How does a binder cover a helical surface where leucines and tyrosines lie between charged patches? This site on a bacterial four-helix bundle protein poses that problem: nonpolar side chains must be shielded from water without burying unpaired charges.

Target sequence: MVWQKAHQFVLLVYRLTKMFPREEIYGLTVQFRRAAVSVAANIAEGFRKRGRADKLRFLNISQGSAEECRYYLILAKDLGYQTDPMAVALLDEVGRLLVAYAKGIARSTA

Starting minibinder, 83 residues: GPTLAELKEMKREAQRSFARQLRALKRERDDILAQLRAVAAAGGPHSEVHRLLRQLQAAFGKIDALQDAYWRRIDDLEDRMAQ

Predicted complex (target, then binder):
């Protein structure tokens, strides 16, 4: 289930960012956590919505947040911070599930 | 009010405008990311990294706002075409 994988990713991001230097508290740490939560939250909103357009709107936001998280993982590594290969793997899986879910909704007839 | 043909043309125009604007915003985002990666790789000051990070977040926000406005516009036009 895509939401469950996104939730696992959120928990991992919180664990990873606890190890980031203090100067990131209002920088990368807060931005990464916000984006990670947004992935899961917008999947949940998409599930709740009834219309095709509304579902796609929230799933597109989630996909954008997932891409944002990918860039934050890259940046954390570039800055020499501790990262976890499982974070990349979870995010890749969430991304694939989001694309599949959005395609299914887009193919539905109004 | 507009005819069905006019509504269909309005939808096509919205689609073309969205595609153009989305490409421009994605280029802006990707340019910021490239700068950010370069600064990080060079060991640049955290103040510059954080400045670029704020710009990157704003670029993602612009894309989200454009997509939100686009889907609302399409939904409105499709509702009107169904009437």

All structures and outcomes here are computed predictions of the interface, not measurements. Each design is built on and compared with the baseline, the best design so far. Swaps are always in the binder.

## Design 1

A40, in the binder's first helix, touches target L79. Is A40I a neutral change for predicted binding?

Prediction: No, it's beneficial, and it enters the baseline. I40 reaches target D78 as well as L79, so the larger side chain probably fills space that alanine leaves empty.

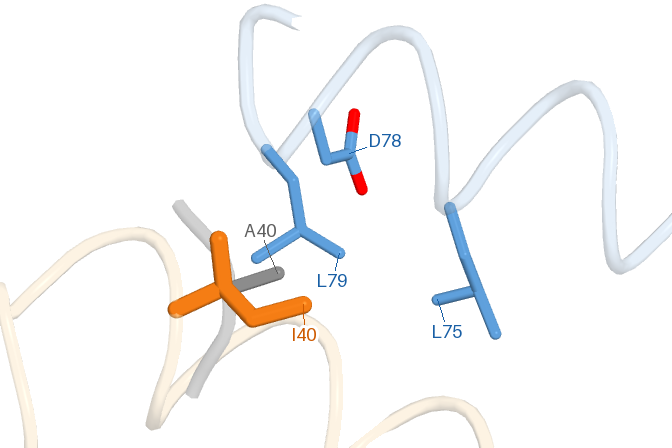
A40I beside target L75, D78 and L79, with the old side chain gray, the new one orange and target residues blue. In every panel, a dashed line is a polar contact in that particular model; a bond that most other predictions lack is treated as absent in the text.

## Design 2

In the first helix, F18 has no lasting partner and L36 rests on target L75; in the second, Q57 meets target Q31. Does modelled binding survive F18Y/L36A/Q57V intact?

Prediction: Yes, and it improves greatly, so all three swaps carry forward. Y18 stays unengaged, A36 only grazes target L75, and V57 keeps the contact with target Q31. Binder L56 now meets target Y71. Smaller side chains may let the helices settle better, but no single swap can be credited.

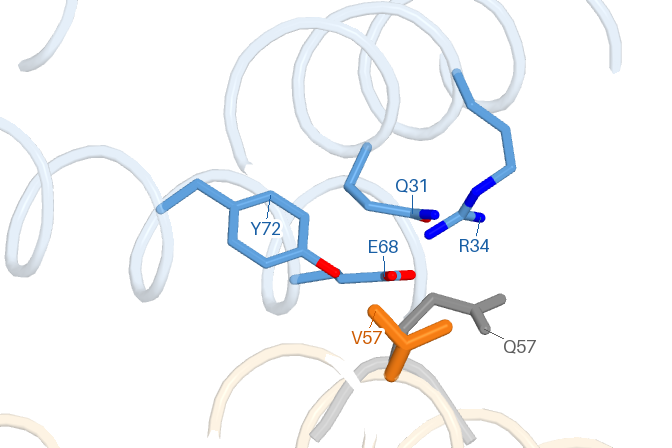
Q57V with target Q31, R34, E68 and Y72.

## Design 3

H50, in the second helix, hydrogen-bonds to target E24. Which label fits H50E: beneficial, detrimental or neutral?

Prediction: Neutral, and the baseline stands. E50 loses that bond and merely brushes target E23, suggesting the bond contributes little.

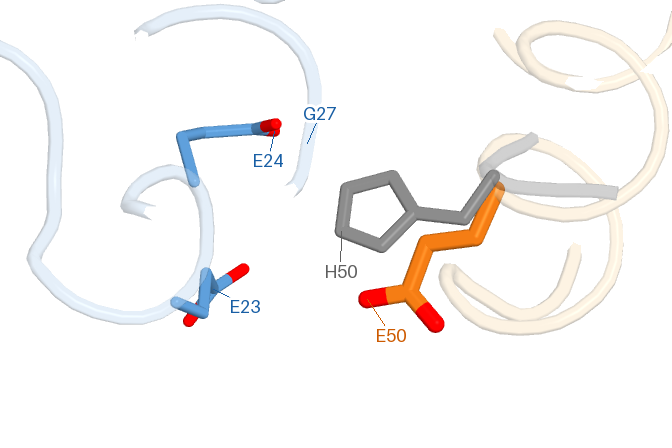
H50E near target E23, E24 and G27.

## Design 4

Binder V57 touches target Q31, while F60 lies against target E67, E68 and Y71. Is V57Y/F60N predicted to bind more strongly?

Prediction: No, it appears to bind far more weakly and is dropped. The binder shifts position. Y57 contacts target G27, Q31 and Y72 and bonds to the L28 backbone; N60 touches target E68 and bonds to Y72. These hydrogen bonds apparently cannot offset losing the phenyl ring, accommodating a bulky tyrosine, or both.

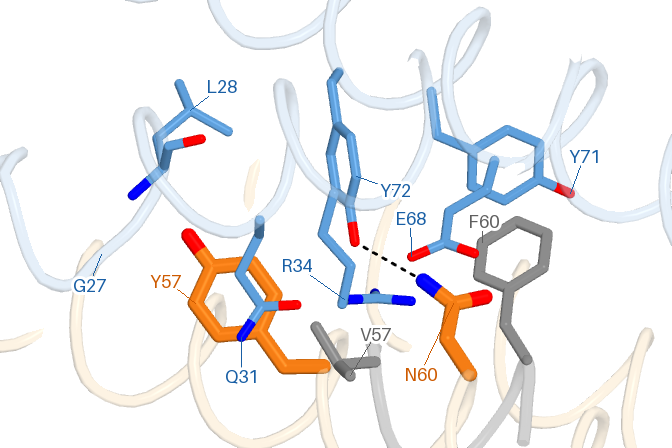
V57Y/F60N among target G27, L28, Q31, R34, E68, Y71 and Y72.

## Design 5

Binder F60 spans target E67, E68 and Y71, and binder R72 sits near the like-charged target R57. True or false: with F60L/R72L, predicted binding falls below the baseline's.

Prediction: True, and neither swap is kept. L72 leans on target R57, but L60 no longer reaches target E67. Leucine may cover this patch less well than a flat ring, though the swaps are not tested separately.

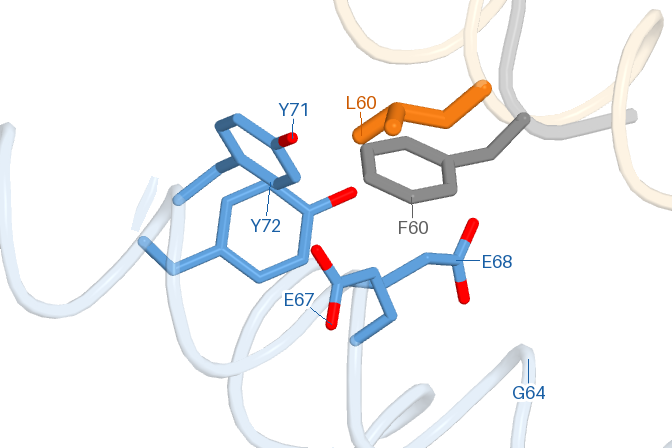
F60L with target G64, E67, E68, Y71 and Y72.

## Design 6

In the second helix, H46 hydrogen-bonds to target E23, E24 and Y81, and Q67 to target N60. Is H46R/Q67I neutral as far as computed binding goes?

Prediction: No, it's beneficial, and this becomes the baseline. R46 forms salt bridges with both glutamates and retains the bond to target Y81, while I67 nestles against target N60 and I61. Charge pairing, nonpolar contact or both could explain the gain.

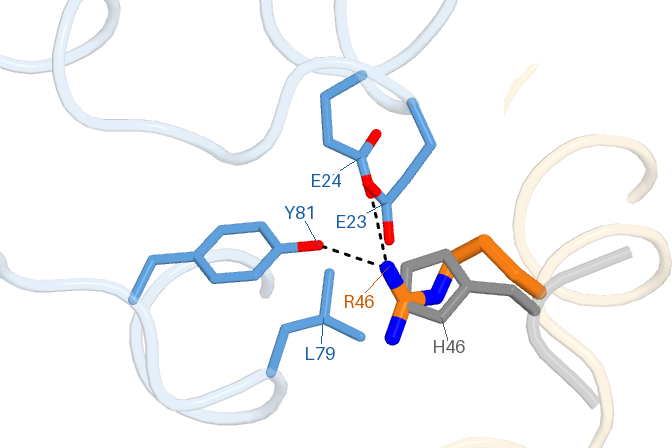
H46R beside target E23, E24, L79 and Y81.

## Design 7

Binder L53 sits against target G27, L28 and Y72, and binder D68 forms a salt bridge with target R57. Does predicted binding survive L53M/D68E?

Prediction: Yes, intact, though the baseline stays. M53 loses target Y72; E68 touches target R57 and I61 without the bridge. Similar side chains seem to trade contacts about evenly.

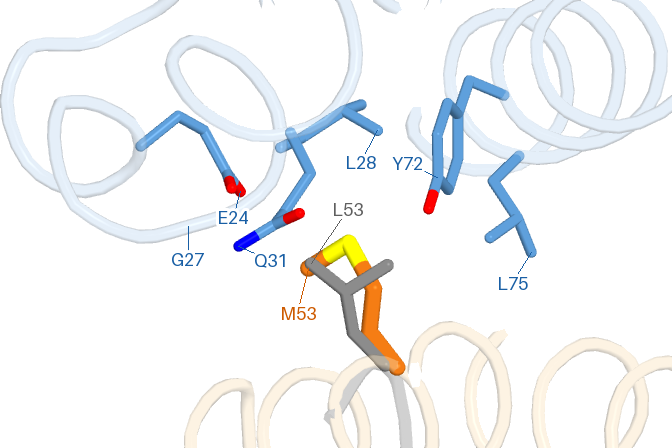
L53M among target E24, G27, L28, Q31, Y72 and L75.

## Design 8

Binder H50 bonds to target E24, while A65, on the same helix, has no regular partner. Is H50K/A65D best labelled beneficial, detrimental or neutral?

Prediction: Neutral, so neither swap is adopted. Neither new residue holds a target contact, again suggesting that the histidine's bond is dispensable.

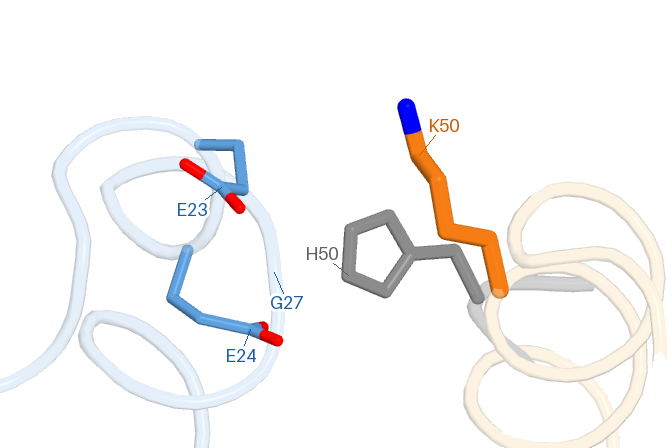
H50K near target E23, E24 and G27.

## Design 9

First-helix R29 hydrogen-bonds to target Y71, V57 meets target Q31, and F60 covers target E67, E68 and Y71. Is R29V/V57R/F60L expected to bind more strongly?

Prediction: No, it appears far weaker and is set aside. V29 touches target Y71 without the bond, R57 presses against the positive target R34, and L60 retains only target E68. Repulsion and poorer coverage of the tyrosine plausibly add up.

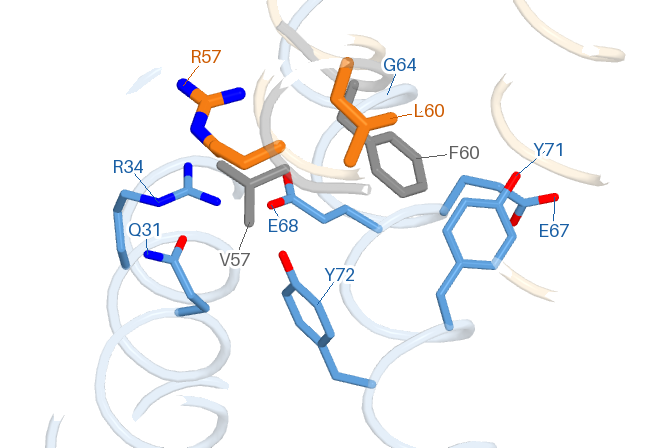
V57R/F60L with target Q31, R34, G64, E67, E68, Y71 and Y72.

## Design 10

Binder A34 and A65, on different helices, make no consistent target contact. True or false: A34R/A65D weakens modelled binding.

Prediction: False; it is expected to bind just as well, and the baseline holds. Neither new charge engages the target, which probably explains the tolerance.

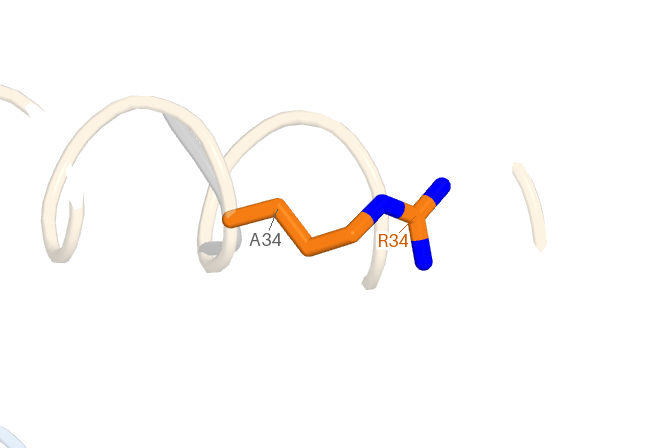
A34R, with no target residue close enough to draw.

## Design 11

Binder H50 lies against target E24 and bonds to it. Is H50R a neutral change for predicted binding?

Prediction: Yes, neutral, and histidine stays. R50 finds no stable partner: placing a positive charge near glutamates does not guarantee a salt bridge.

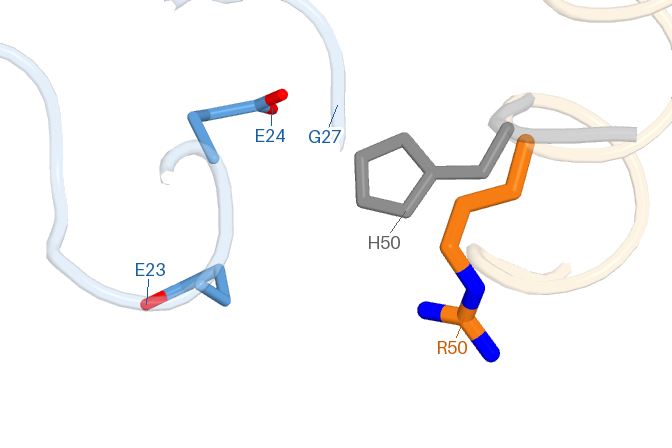
H50R near target E23, E24 and G27.

## Design 12

Binder Y18 is unengaged, I40 touches target D78 and L79, and H50 bonds to target E24. Does computed binding survive Y18S/I40Y/H50D intact?

Prediction: No, it weakens sharply, and the swaps are discarded. S18 stays free, Y40 keeps both neighbors and bonds to the target D78 backbone, and D50 sits near the negative target E24. Distant contacts with target R57, N60 and I61 are lost. Bulk at 40 or repulsion at 50 may be responsible, although the tolerated H50E argues against charge alone.

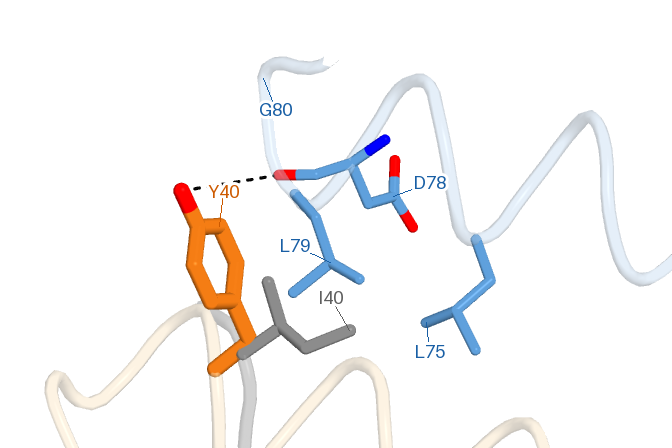
I40Y beside target L75, D78, L79 and G80.

## Design 13

L56, in the second helix, rests on target Y71. Which describes L56M: beneficial, detrimental or neutral?

Prediction: Neutral, so leucine remains. M56 touches target L75 as well as Y71, but the cost of ordering a more flexible side chain may cancel the gain.

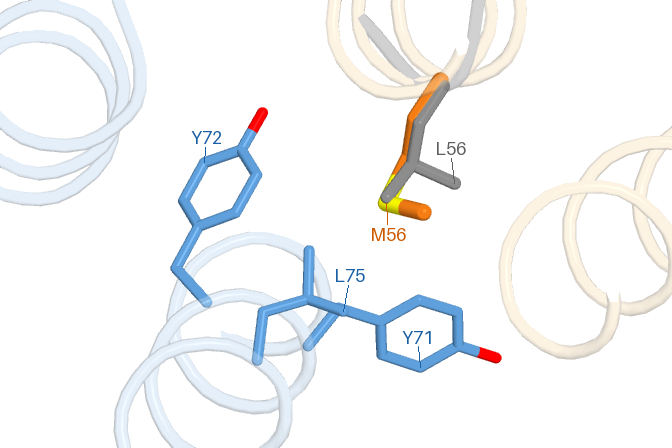
L56M with target Y71, Y72 and L75.

## Design 14

D30, in the first helix, hydrogen-bonds to target Y71. Is D30E predicted to bind more strongly?

Prediction: No, it appears comparable and is not retained. E30 only skims the tyrosine, whose other binder contacts perhaps make this bond unnecessary.

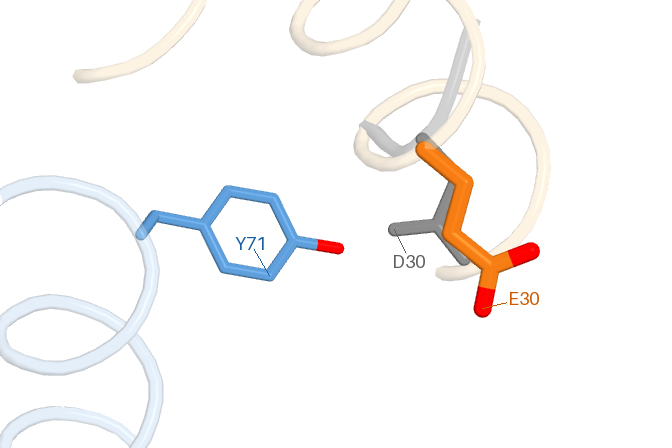
D30E beside target Y71.

## Design 15

E78, near the binder's end, forms a salt bridge with target R52. True or false: E78D lowers predicted affinity.

Prediction: False; it holds about level, and the baseline is unchanged. The shorter aspartate loses the bridge, which may be worth little at an edge where water competes for both charges.

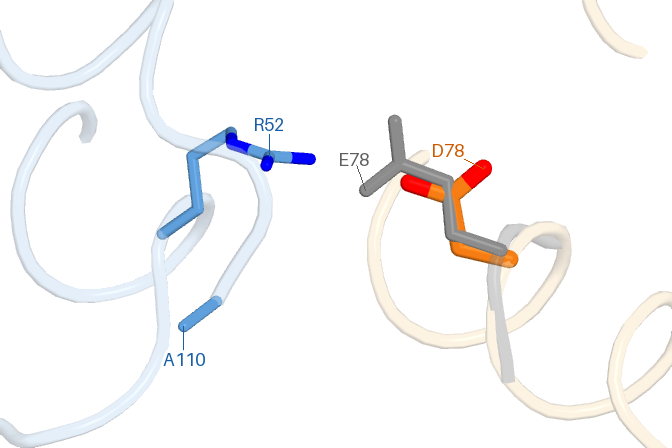
E78D with target R52 and A110.

## Design 16

In the second helix, D64 grazes target I61 and D68 pairs with target R57. Is D64K/D68T neutral for modelled binding?

Prediction: Yes, neutral, and the baseline stands. K64 touches target I61, bonds to S65 and forms a salt bridge with E68, but approaches the target's positive R34. T68 touches target R57 without a bridge. Gains and losses may balance.

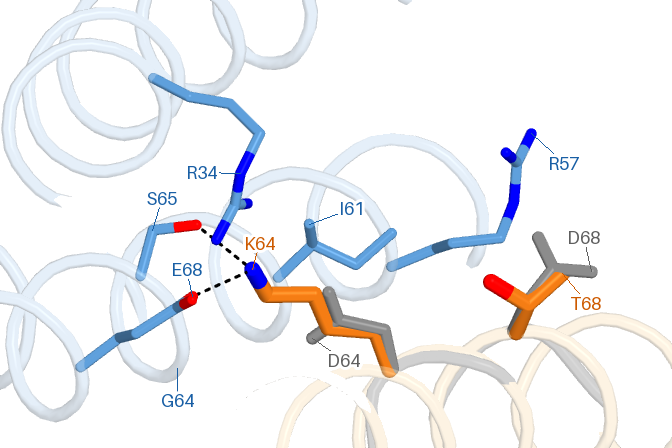
D64K/D68T among target R34, R57, I61, G64, S65 and E68.

## What does this target want?

The best overall is design 6, which carries F18Y/L36A/A40I/H46R/Q57V/Q67I. It ranks far above the start, with a confidently predicted interface.

Final sequence: GPTLAELKEMKREAQRSYARQLRALKRERDDILAQARAVIAAGGPRSEVHRLLRQLVAAFGKIDALIDAYWRRIDDLEDRMAQ

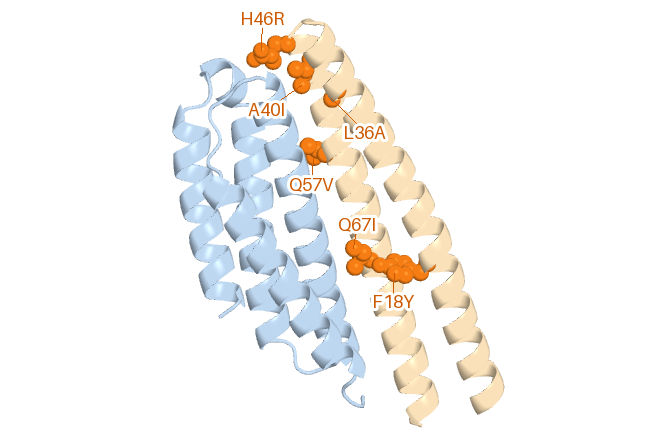
The final complex, with the target pale blue, the binder pale orange and side chains that differ from the start as orange spheres.

The predictions favor a nonpolar center, with binder L33, L53, L56 and F60 covering the region around target Y71, Y72 and L75. Every design replacing F60 fares worse, though each includes other swaps. Isoleucine at 40, against target D78 and L79, is the only improvement isolated by a single swap. Compact V57, positive R46 facing target E23 and E24, and nonpolar I67 beside target I61 all belong to favored combinations.

The polar contacts of binder positions 30, 50, 68 and 78 appear more negotiable. The predictions disfavor combinations that replace the ring at 60, put a bulky or positive side chain at 57 near target R34, or join tyrosine at 40 with aspartate at 50.